# Tuning an antibody against an archaeal ArsR regulator

The target is an archaeal transcriptional regulator of the ArsR family, or possibly one domain of it. The binding site spans helices, strands and loops, and mixes nonpolar and charged side chains.

Target sequence: MTSDDLLPMIWDALGADRLTTLEATDRLEDLFKYRCPDDLAKTLMKFRKAGLIKGEISMDRGGWVWWVDDECRSKGV

Starting antibody Fv: VH: QVQLVQSGAEVKKPGASVKVSCKASGYSFSHFLMHWVRQAPGQGLEWMGYIEPLASLAKYNEKFKGKATMTSDTSASTAYMELSSLRSDDTAVYYCARFDDDDFWAFDYWGQGTTVTVSS VL: DIVMTQSPSTLSASVGDRVTITCKASQSIFSFFAWYQQKPGKAPKLLISDADTLESGVPSRFSGSGSGTEFTLTISSLQPDDFATYFCQQNLRFPWTFGQGTKLEIK

Backbone model:
């Protein structure tokens, strides 16, 4: 599986939610039985820089929080 | 060229307060979070918290809540940190540091540090 | 809190040596990890971000590796300018934490 193949899975894992990195990995494992590699952060950062997902630092959530909105999904067409 | 210039060294007595400034230049100040990191003499680095300049919203490491107050003045491109009720164990060098969440995802620029010495 | 533990605490080496500094996280931090260099009386300087990405202007003799819980900084051929204290840092989860430092001294 290439990193480009991960985008649909990450979008599905995020869904309509805002998830921490650990919550997103848990959901990827639950939905797809995908064991996230230790370097998943590089994939998340790549997709964020490309505008395919969004992410921000949140003290209230304890770290990085990720989500996908309509703007992001339109770029993946 | 990005530069963070901090205010000068301070010597204070216990119970006093001090306000450290960090003036930013060479980038859009409000685009980045400004963090504060302390280093006690001969010790490692401790993350204290950050200020979000646009929202004027500060978030603190629990260890420093009640001790530190972080603010900013976007029109002056300056971040501030005030330490209250100083004790001798507040003696440290205090750094401002910019976190780059676009390219580096790390503290890419640091101020030169401000030494605060608390002695009776 | 995620504890970052560096080893060794102090390392004595000669110019030209290959040196390795290790940092261990108390739980997986993926690659939310950076290395900093600090010389006496100076602010820390970013060397490596994202565990293995060398910052612009940092000499190619520096390299980083690792993910998960174990990370390594390597200097392939030590130069006089490299004698400093090195800190690792995690930025996965608040509070962000640094290792205790590794002081690299001239033998």

Binder residues are marked HC (heavy chain) or LC (light chain), and unmarked residues are the target's. Numbering is sequential along each chain. Every structure and binding outcome here is computed, not measured. Each variant is built on the best design so far, the working design, and compared with it.

## LC R93T

Problem: LC R93, in CDR-L3, only grazes L22 and G62. Does threonine here do anything to predicted binding?

Solution: Yes, it strengthens it, and the change is kept. Threonine grazes just G62, while LC S31 gains a backbone hydrogen bond with D38, so the benefit may be indirect.

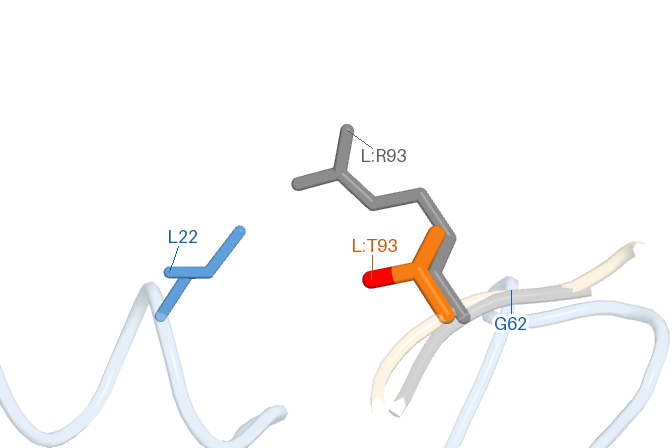
LC R93T beside L22 and G62, with the old side chain gray, the new one orange and target residues blue. Here and below, any dashes link polar atoms that lie close in one sampled model; the text counts only contacts that most of the models share.

## LC F94L

Problem: LC F94, in CDR-L3, rests on I57, S58, M59, G62 and G63, and bonds backbone to backbone with G62. Is leucine a predicted gain or loss?

Solution: Seemingly neither, so the working design stands. Leucine loses S58, and HC Y50 leaves M59. The remaining packing and the hydrogen bond apparently suffice.

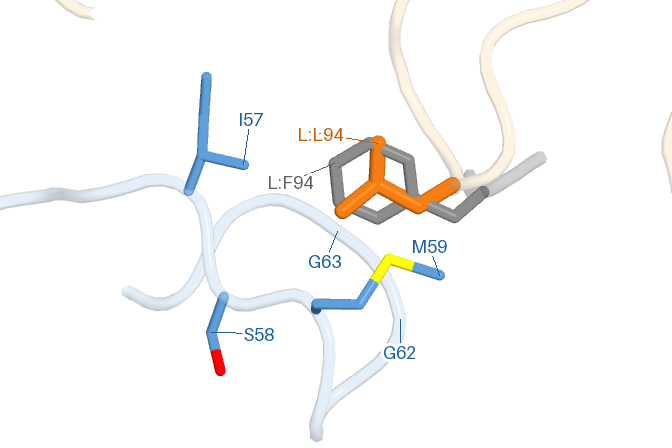
LC F94L with I57, S58, M59, G62 and G63.

## LC S31I

Problem: LC S31, in CDR-L1, shares a backbone hydrogen bond with D38. Is any binding penalty expected from isoleucine?

Solution: Yes, a penalty, and the change is dropped. Isoleucine trades that bond for packing on D39, A41 and K42. LC G68 picks up D38, but LC D50 loses its hold on K42, salt bridge included. The branched side chain may crowd that lysine.

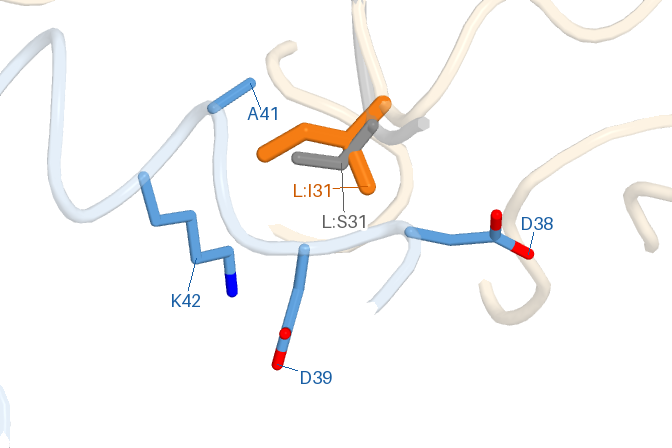
LC S31I with D38, D39, A41 and K42.

## HC D101E + HC W105E

Problem: In CDR-H3, HC D101 forms a salt bridge and a backbone hydrogen bond with R48, while HC W105 covers M45, R48, W64 and W66. Would two glutamates improve modelled binding?

Solution: No, they are a setback, and neither is kept. HC E101 retains the hydrogen bond and meets I57 and W64, but loses the salt bridge. HC E105 packs only against M45 and takes over K49 from HC D103. Lost aromatic packing and rearranged charge pairs could both contribute.

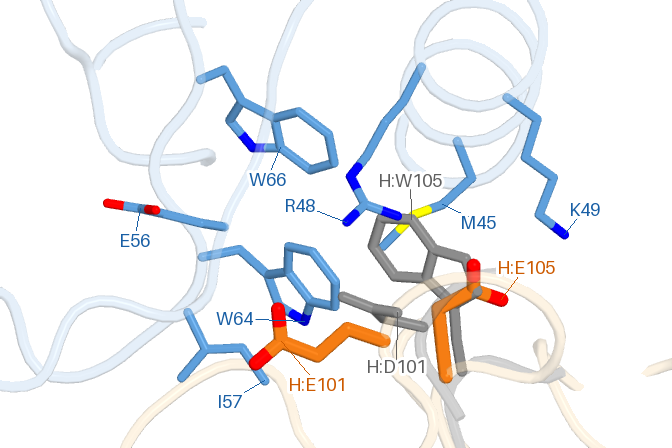
HC D101E + HC W105E with M45, R48, K49, I57, W64 and W66.

## HC D102E + LC F94L

Problem: HC D102, in CDR-H3, brushes R48 and K49, and LC F94 lies along I57 to M59, G62 and G63. Is this pair of changes a predicted upgrade?

Solution: Yes, and both join the working design. HC E102 brushes only K49, while LC L94 holds I57, M59 and G62, backbone bond intact. Leucine alone is neutral, which points to the glutamate or the combination, but the contacts do not explain the gain.

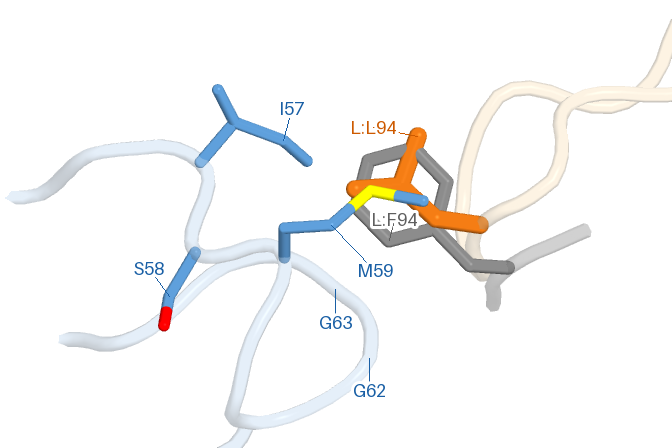
LC F94L, one change of the pair, with I57, S58, M59, G62 and G63.

## LC L92H

Problem: LC L92, in CDR-L3, leans on T21. Before histidine goes on the order sheet, is it expected to hurt binding?

Solution: No, it is predicted to help, and it is carried forward. Histidine lightly touches T21, G62, G63 and W64, while the LC S31 bond to D38 and the LC D50 salt bridge to K42 disappear. These contacts offer no clear explanation.

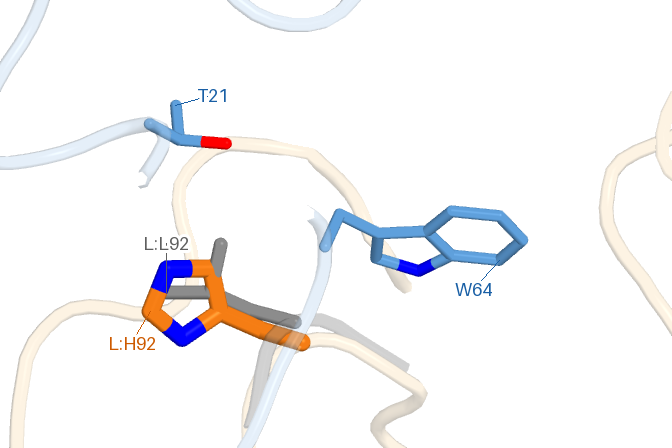
LC L92H with T21 and W64.

## HC W105F

Problem: HC W105 sits against M45, R48, W64 and W66. Does phenylalanine alter computed binding at all?

Solution: Yes, it weakens it, so tryptophan stays. Phenylalanine misses W66, and LC W96 loses W64. A single ring seems too small to span this patch.

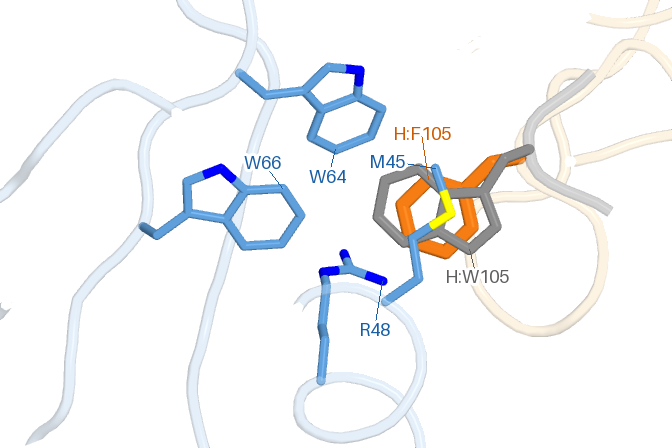
HC W105F with M45, R48, W64 and W66.

## LC L94Y

Problem: LC L94 contacts I57, M59 and G62. Would you call tyrosine a gain or a loss?

Solution: Seemingly a large loss in predicted binding, so leucine stays. Tyrosine lies on I57, S58 and M59 and keeps the backbone bond, but no longer packs against G62, and LC W96 loses W64. Since phenylalanine is tolerated in an earlier design, the added hydroxyl may be the trouble.

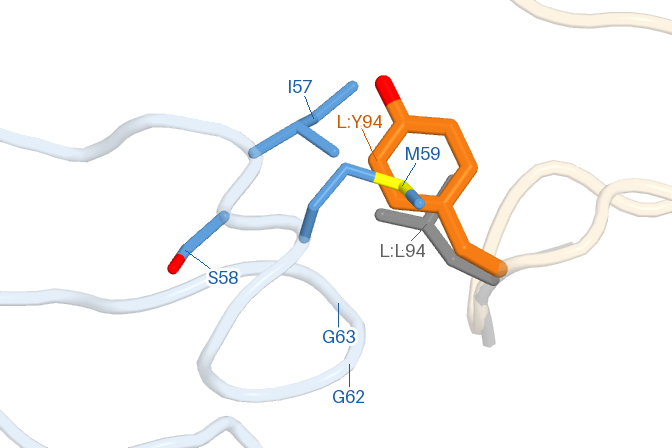
LC L94Y with I57, S58, M59, G62 and G63.

## LC S31A

Problem: LC S31 now just skims D39, A41 and K42. Any modelled binding penalty from alanine?

Solution: None, and no bonus either, so serine remains. Alanine settles against K42. Unlike isoleucine, it is probably small enough to fit.

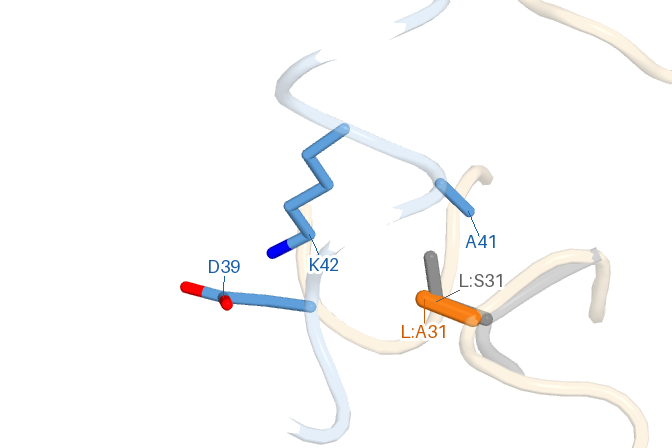
LC S31A with D39, A41 and K42.

## HC E52I

Problem: HC E52, in CDR-H2, has no lasting contact with the target. Would switching to isoleucine improve predicted binding?

Solution: No, it is a lateral change and is not kept. Isoleucine also makes no stable contact, which likely explains the result. Elsewhere, LC D50 regains its K42 salt bridge without evident benefit.

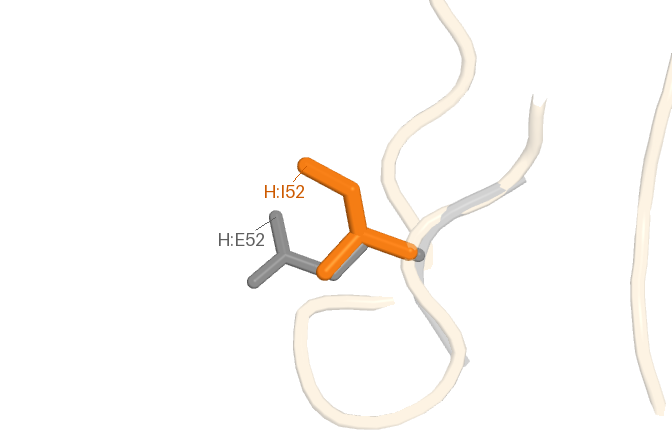
HC E52I, with no target residue close enough to draw.

## HC D103G

Problem: HC D103, in CDR-H3, forms a salt bridge with K49. Is glycine a predicted upgrade?

Solution: No, it is a steep downgrade and is discarded. Glycine loses K49, and packing lapses between HC W105 and W66, LC D50 and M45, and LC W96 and W64. Besides removing a charge pair, glycine may loosen the loop.

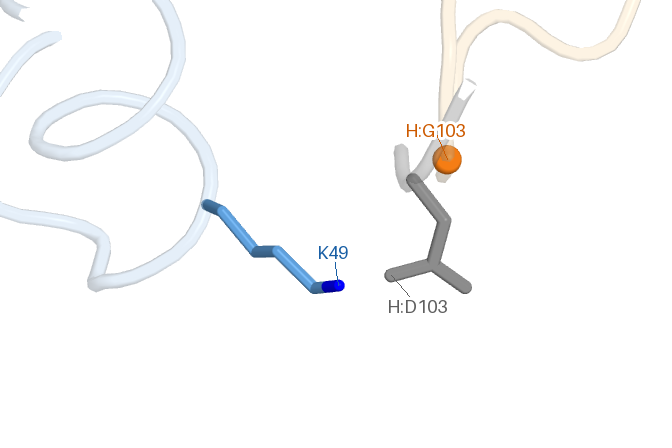
HC D103G with K49.

## LC S31A + LC T93L

Problem: LC S31 skims D39, A41 and K42, and LC T93 grazes G62. Before this variant is ordered, does it hurt modelled binding?

Solution: No, it is essentially neutral, and the working design stands. Alanine meets K42 and bonds to the D38 backbone, while leucine only grazes G62 and G63. Losses elsewhere, including the LC D50 hydrogen bond to K42, may offset the gains.

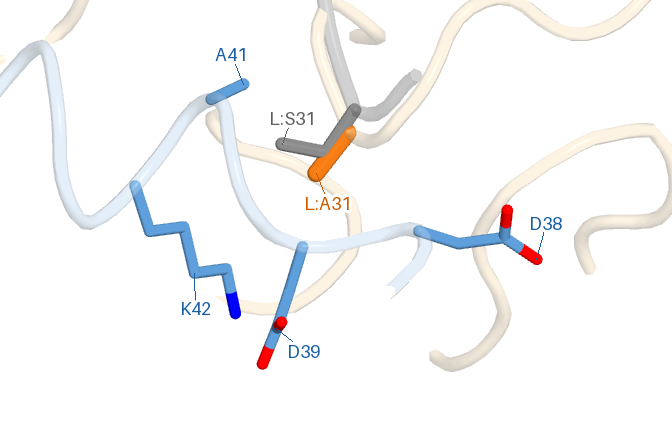
LC S31A, one change of the pair, with D38, D39, A41 and K42.

## LC F32L

Problem: LC F32, in CDR-L1, nestles among T21, A41, M45, W64 and W66. Does leucine make any difference to predicted binding?

Solution: Yes, it weakens it, so phenylalanine stays. Leucine keeps only A41, and a restored salt bridge between LC D50 and K42 does not compensate. The ring is probably needed to reach the methionine and tryptophans.

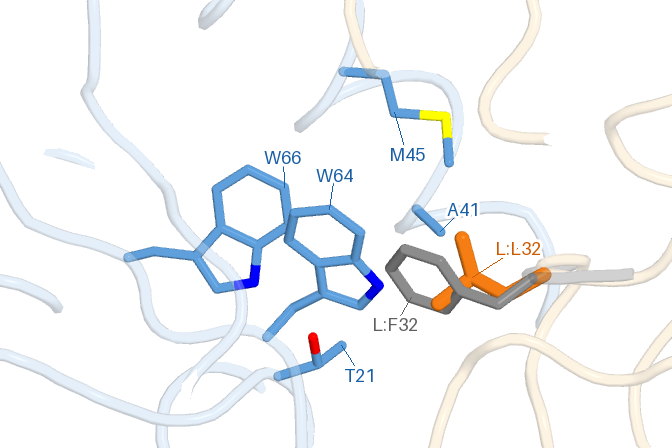
LC F32L with T21, A41, M45, W64 and W66.

## HC S30T

Problem: HC S30, in CDR-H1, makes no consistent target contact. In your view, is threonine a computed gain or loss?

Solution: Seemingly a wash, and serine remains. Threonine does not engage the target either, so its extra methyl presumably has nothing to meet.

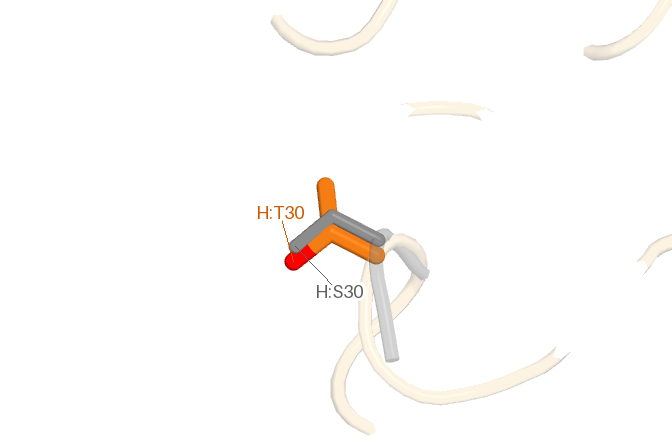
HC S30T, with no target residue near enough to show.

## LC N91S

Problem: LC N91, in CDR-L3, has a backbone hydrogen bond with W64. Any predicted penalty from serine?

Solution: None, but no bonus, so asparagine stays. Serine preserves the bond, which may be what counts here, although LC D50 slips off M45.

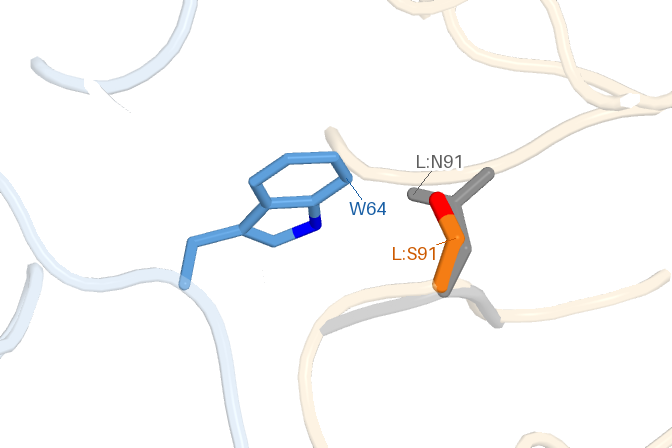
LC N91S with W64.

## HC D101Q

Problem: HC D101 packs against R48 and W64, holding R48 by a salt bridge and a backbone hydrogen bond. Would glutamine improve expected binding?

Solution: No, it is a major setback and is dropped. Glutamine keeps the hydrogen bond and W64 but cannot form the salt bridge. HC E102 pairs with R48 instead, without rescuing the variant. Since glutamate also loses this bridge in the earlier double change, both charge and length probably matter.

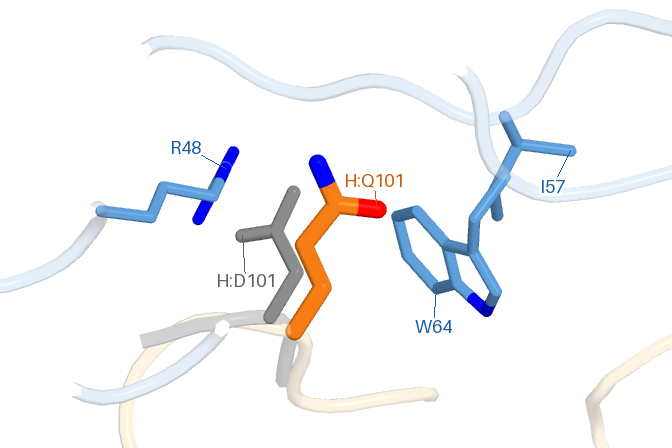
HC D101Q with R48, I57 and W64.

## HC W105I

Problem: HC W105 spans M45, R48, W64 and W66. Is isoleucine an upgrade for modelled binding?

Solution: No, it is a downgrade, and tryptophan stays. Isoleucine reaches only M45 and W64, while HC F99 and LC W96 both lose W64. As with phenylalanine, a smaller nonpolar side chain seems unable to replace the broad indole.

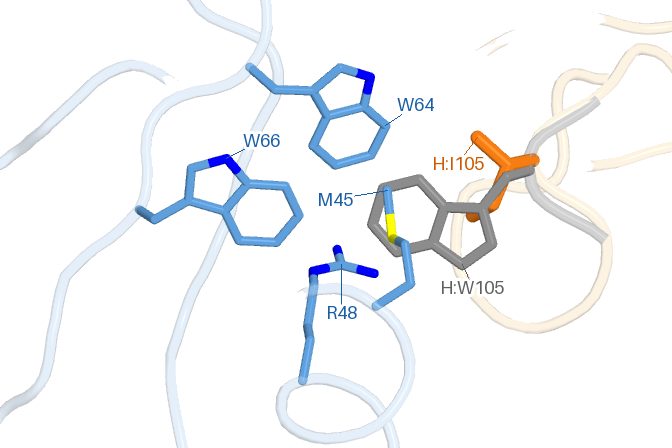
HC W105I with M45, R48, W64 and W66.

## The resulting design

The best design carries HC D102E + LC L92H + LC R93T + LC F94L. It is predicted to bind far better than the start, with moderate confidence in the modelled interface.

Final sequence: VH: QVQLVQSGAEVKKPGASVKVSCKASGYSFSHFLMHWVRQAPGQGLEWMGYIEPLASLAKYNEKFKGKATMTSDTSASTAYMELSSLRSDDTAVYYCARFDDEDFWAFDYWGQGTTVTVSS VL: DIVMTQSPSTLSASVGDRVTITCKASQSIFSFFAWYQQKPGKAPKLLISDADTLESGVPSRFSGSGSGTEFTLTISSLQPDDFATYFCQQNHTLPWTFGQGTKLEIK

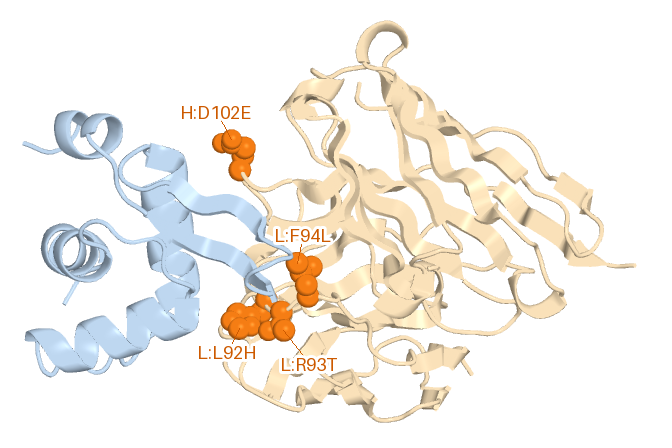
The final complex, with the target pale blue, the binder pale orange and side chains that differ from the start as orange spheres.

## What this target wants

The predictions favor broad aromatic side chains on the patch of M45, W64 and W66: tryptophan at HC 105 and phenylalanine at LC 32. Beside it, they favor aspartates at HC 101 and HC 103, paired with R48 and K49.

The gains come from changes around this core. Histidine at LC 92 and threonine at LC 93 are favored despite their light contacts. So is glutamate at HC 102 together with leucine at LC 94, which covers I57 and M59 and bonds to the G62 backbone.

The predictions argue against shrinking the core aromatics, neutralizing either aspartate, putting tyrosine at LC 94, or replacing the small residue at LC 31 with a bulky branched one.